# A minibinder against a Macrococcus MazG-like protein

The starting design was an 83-residue minibinder that laid its third and fifth helices against a mostly helical face of its target, the NTP pyrophosphohydrolase MazG-like domain-containing protein from Macrococcus. All structures and binding effects here came from computation, not experiment.

Target sequence: MSYQPHTKERNHLKRKGAKRMSKLTELTTKIEQWSIDRNLHTADPRKQMLKLGEETGELYAGIAKNNDGLIKDSIGDAVVVMTILSQQKEIDFNKLVESVEKMNWTSRNDLNGHTLTLMHHVGMLAAAFEQTGGNTHIMMRLQWVLESLIDICEALDLDLIECVELAYNEIKDRKGKMIDGVFVKEADLQEVER

Starting design: STAEELARRLRRLAEAMEDPDFDYEALAERFRTYRAFDDVYDGVVDAFIRRNYSPEDAERVRRLGRAFGFSEDLVELVASTLE

On binder helix 3, Asp38, Asp39, Asp42 and Asp46 faced the target's His120, His121, His137 and Arg141. Alongside them, binder Tyr41, Val45, Phe70, Leu74, Leu77 and Val78 covered a hydrophobic patch formed by target Met139, Met140 and Trp144. Each trial modified the best design so far, called the parent.

Trial 1. In the variant combining Arg50 to Ala and Val78 to Ile, the predicted interaction with the target was weakened. Arg50 had made no steady contact, while Val78 had rested on target Met140. The variant could not be placed reliably on the target, and neither substitution could be blamed from this trial alone.

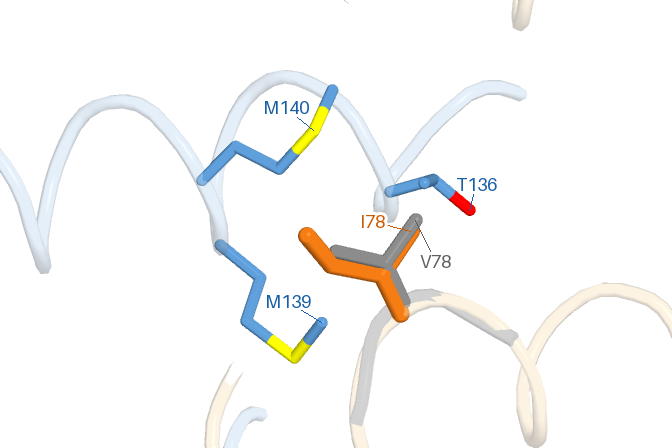
Val78 to Ile near target Thr136, Met139 and Met140, with the old side chain gray, the new one orange and target residues blue. Each close-up shows one of several predicted models, with close polar atoms joined by dashes; the text counts only contacts that most of the models share.

Trial 2. Against the parent, Asp38 to Glu won on predicted binding by a wide margin. Both side chains lay against target His121 and Trp144, but the longer glutamate lost the hydrogen bond to His121 and approached the like charge of target Glu147. These contacts did not explain the gain. Glu38 was carried forward.

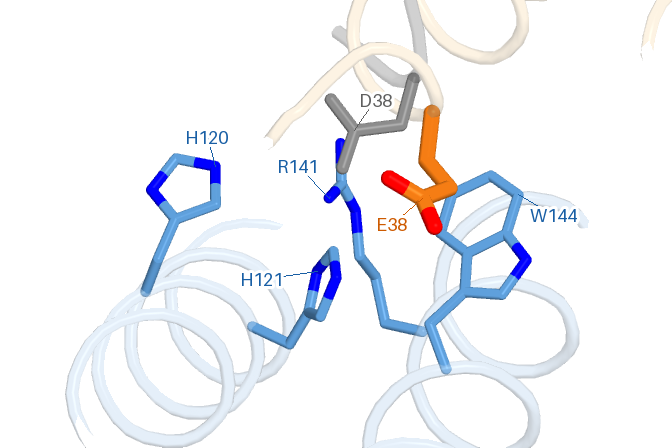
Asp38 to Glu beside target His120, His121, Arg141 and Trp144.

Trial 3. Asp39 to Glu greatly weakened predicted binding. Asp39 had nestled against target His120, hydrogen-bonded to it and formed a salt bridge with target Arg141, whereas the variant found no dependable placement. Since the charge was unchanged, the extra methylene probably carried the carboxylate out of position.

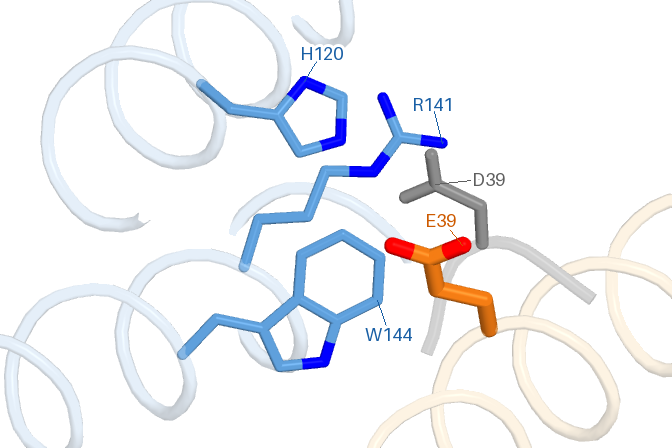
Asp39 to Glu beside target His120, Arg141 and Trp144.

Trial 4. When the binder took on Val78 to Ile alone, its modelled engagement with the target was about the same. Either side chain touched target Met139 and Met140. Elsewhere, binder Asp46 gained a hydrogen bond to target Gln131, and binder Asp39 lost its salt bridge. The parent was kept. The tie cast suspicion on Arg50 to Ala in trial 1, although the parent had changed since then.

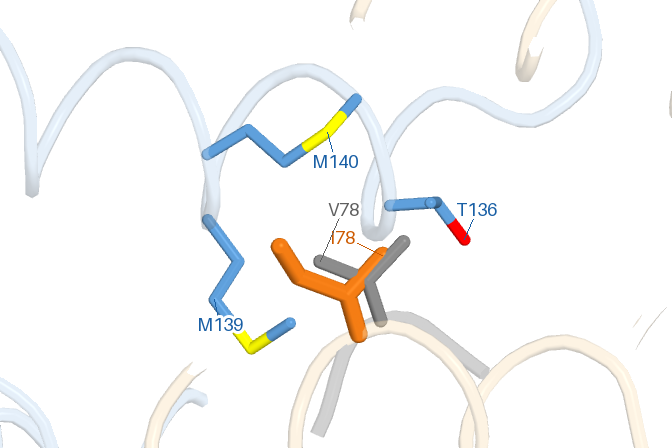
Val78 to Ile among target Thr136, Met139 and Met140.

Trial 5. In the Arg32 to His variant, the computed interaction was weakened. This loop position went from having no steady partner to grazing target Glu9. The binder shifted, and its Asp39 lost both the packing against target His120 and the salt bridge to Arg141, so the cost may have been indirect.

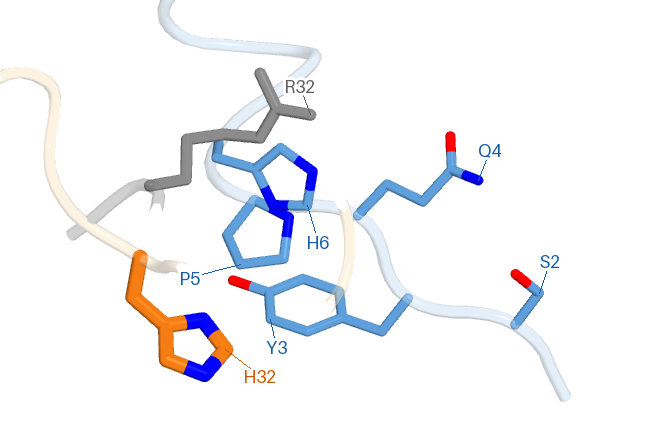
Arg32 to His with target residues Ser2 through His6.

Trial 6. Against the parent, Arg35 to Leu together with Phe70 to Val lost on predicted binding. Position 35 only brushed target Thr117 before and after. In the loop before helix 5, Phe70 had leaned on target Trp144, whereas the smaller valine made no lasting contact. Losing that aromatic packing was a plausible cause, though the substitutions were not separated.

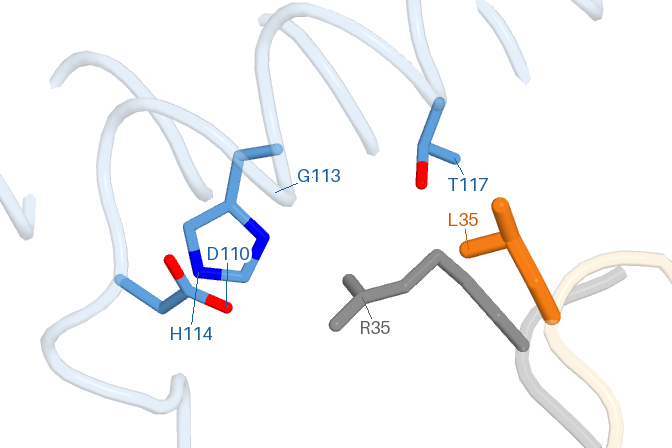
Arg35 to Leu near target Gly113, His114 and Thr117.

Trial 7. Ile49 to Thr weakened modelled binding. From helix 3, isoleucine had sat against Gly133 in a target loop, while threonine only skimmed Gly133 and nearby His137. Glycine leaves its backbone accessible, and the smaller, more polar side chain probably covered it less well.

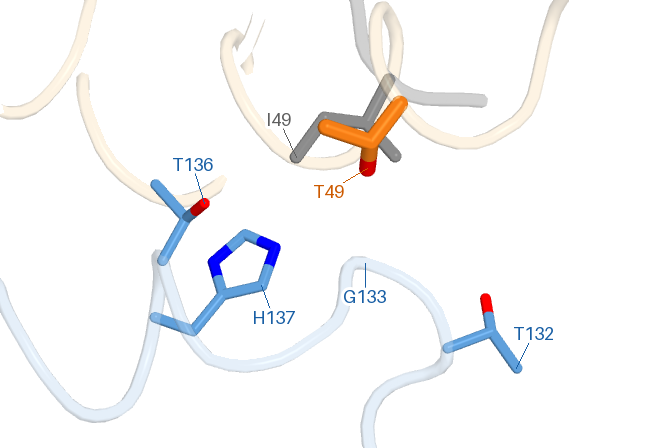
Ile49 to Thr beside target Thr132, Gly133, Thr136 and His137.

Trial 8. When the binder took on Asp73 to Ile and Leu77 to Met, its predicted engagement was enhanced. On helix 5, Asp73 had formed a salt bridge with target Lys102 but sat near the like-charged Glu98. Isoleucine instead lay along target Lys95, Glu98 and Ser99. Met77 kept leucine's contacts with target Lys95 and Met139 and added Leu96, while binder Leu74 settled onto target Met140 and Trp144. Less repulsion and broader nonpolar packing may both have helped, but neither substitution was tested alone. Both were carried forward.

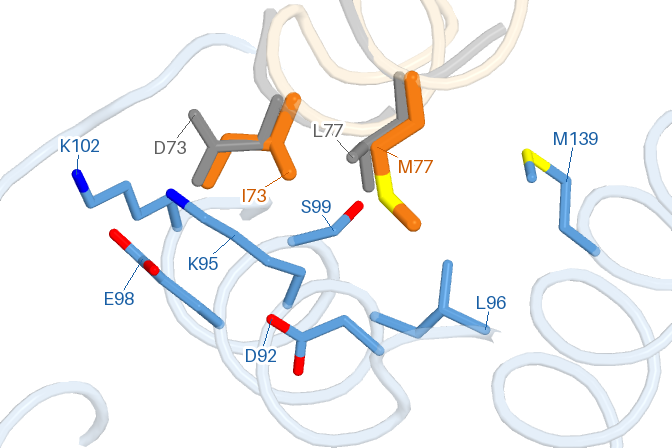
Asp73 to Ile and Leu77 to Met facing target Lys95, Leu96, Glu98, Ser99, Lys102 and Met139.

Trial 9. With Asp39 to Glu made on this new parent, the predicted interaction was again greatly weakened. Glutamate merely grazed target His120 and His121, without aspartate's hydrogen bond to His120 or salt bridge to Arg141. That supported the inference that this site needed the shorter acid.

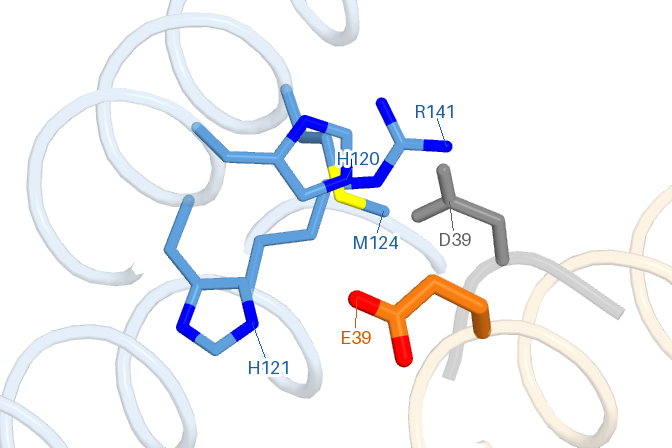
Asp39 to Glu near target His120, His121, Met124 and Arg141.

Trial 10. Against the parent, Ile49 to Leu with Ala67 to Arg lost heavily on computed binding. Ile49 had touched target Gly133 and Thr136, while Ala67, on helix 4, had no steady partner. No trustworthy bound arrangement emerged, so the contacts could not say whether the altered branching or the bulky new charge was responsible.

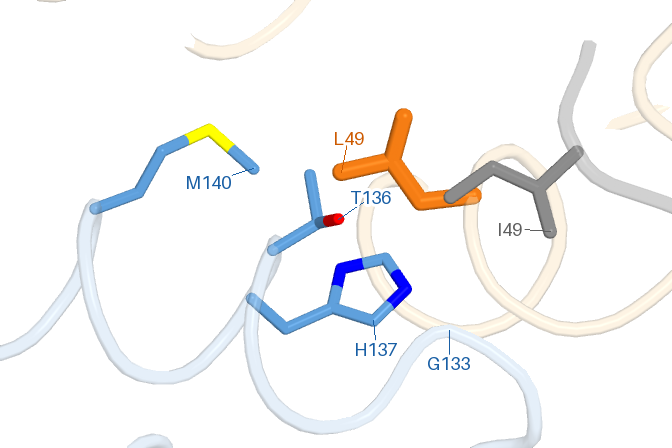
Ile49 to Leu, with the variant laid onto the parent's pose, near target Gly133, Thr136, His137 and Met140.

Trial 11. Val78 to Leu weakened predicted binding. Leucine still reached target Met139 and Met140, but binder Leu74 came off target Met140 and Trp144, and binder Asp42 stopped packing against target His137. Since isoleucine had been tolerated earlier, a beta-branched shape may have mattered more than size.

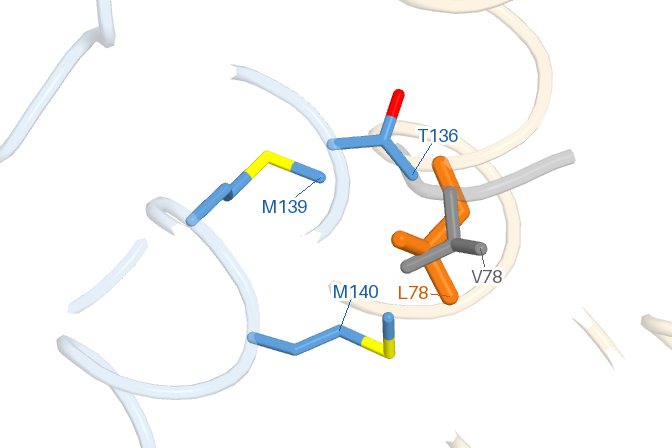
Val78 to Leu among target Thr136, Met139 and Met140.

Trial 12. When the binder took on Tyr34 to Lys, its modelled engagement was enhanced. In this parent the tyrosine had no steady contact, whereas lysine lay against target Trp105 and formed a salt bridge with Glu147. The binder shifted, bringing its Arg35 onto target His120 and its Glu38 into a hydrogen bond with target His121. The positive charge may also have eased Glu38's closeness to target Glu147. Lys34 was carried forward.

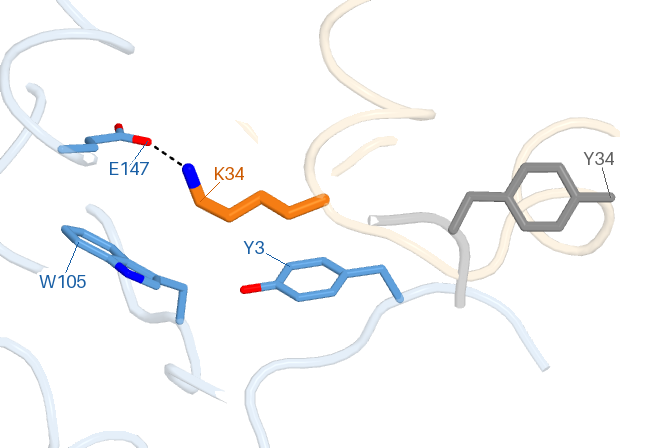
Tyr34 to Lys, with the old binder laid onto the new pose, near target Tyr3, Trp105 and Glu147.

Trial 13. In the variant combining Arg35 to Glu and Phe70 to Lys, the predicted interaction was sharply weakened. Glu35 gave up arginine's contact with target His120, and Lys70 left target Trp144, only brushing Met103. The binder moved, and its Asp39 lost the salt bridge to target Arg141. Another acid on an acidic helix, the missing aromatic ring, or both could have been responsible.

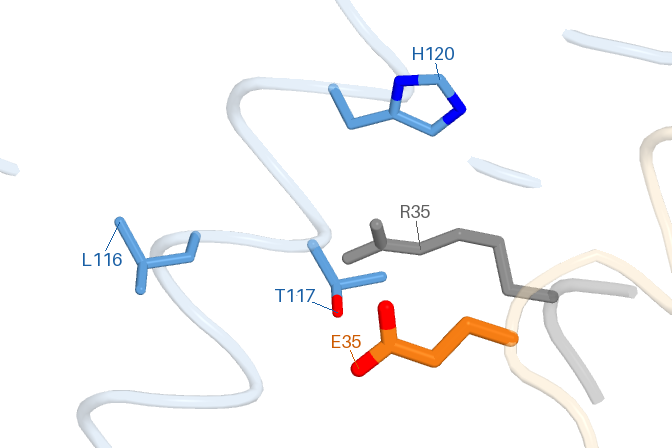
Arg35 to Glu near target Leu116, Thr117 and His120.

Trial 14. Against the parent, Lys34 to Gly with Asp42 to Asn lost badly on predicted binding. Glycine, lacking a side chain, surrendered the contacts with target Trp105 and Glu147. Neutral Asn42 hydrogen-bonded to target Trp144 instead of His137 and could not keep the salt bridge to Arg141. The binder also shifted. Removing both charge pairs probably hurt, but their shares were unresolved.

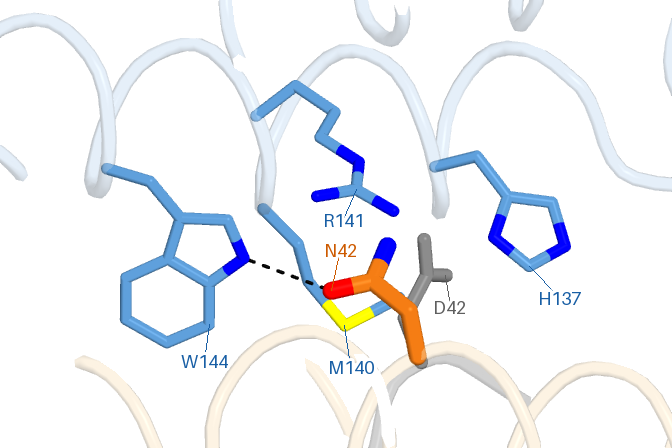
Asp42 to Asn among target His137, Met140, Arg141 and Trp144.

Trial 15. Ser71 to Tyr weakened computed binding. The small loop serine had hydrogen-bonded to target Ser99 and touched Met103. Tyrosine met target Lys14 and Ser99 without that bond, and binder Asp39 lost its salt bridge, suggesting that the large ring disturbed the wider fit.

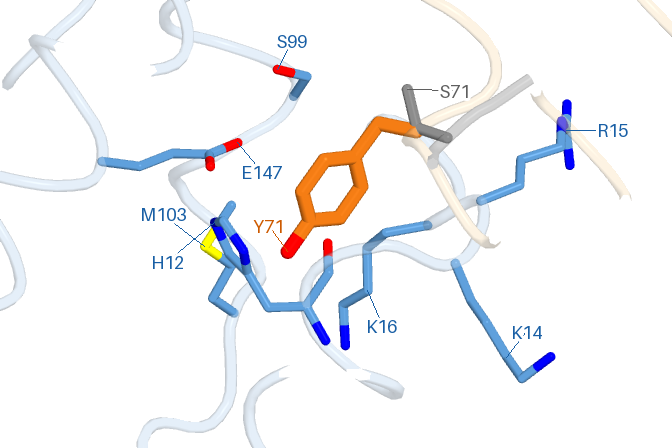
Ser71 to Tyr near target Lys14, Ser99 and Met103.

The best design was therefore the one from trial 12, carrying Tyr34 to Lys, Asp38 to Glu, Asp73 to Ile and Leu77 to Met. It was predicted to bind far better than the start, with a confidently modelled interface.

Final design: STAEELARRLRRLAEAMEDPDFDYEALAERFRTKRAFEDVYDGVVDAFIRRNYSPEDAERVRRLGRAFGFSEILVEMVASTLE

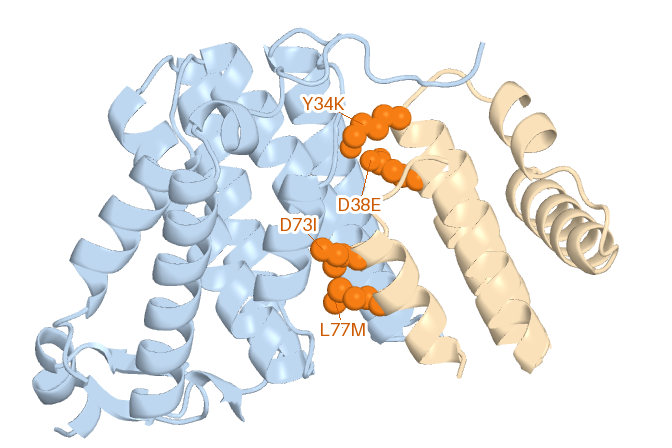
The whole final complex, with the target pale blue, the binder pale orange and side chains that differ from the start as orange spheres.

On binder helix 3, the predictions favored precisely placed charges: Lys34 facing target Glu147, the longer acid Glu38 at target His121, and the shorter Asp39 at target His120 and Arg141. Binder Asp42 and Asp46 held target His137, though neither was changed alone. Over the target's Met139, Met140 and Trp144, the favored design kept aromatic Tyr41 and Phe70 and nonpolar Val45, Leu74 and Val78, with isoleucine tolerated at 78. The predictions also favored binder Ile49 against the target loop, a small hydrogen-bonding Ser71, and the nonpolar pair Ile73 and Met77. They argued against lengthening Asp39, against threonine at 49, tyrosine at 71 or leucine at 78, and against assuming that a residue without steady contacts, such as binder Arg32, was free to change.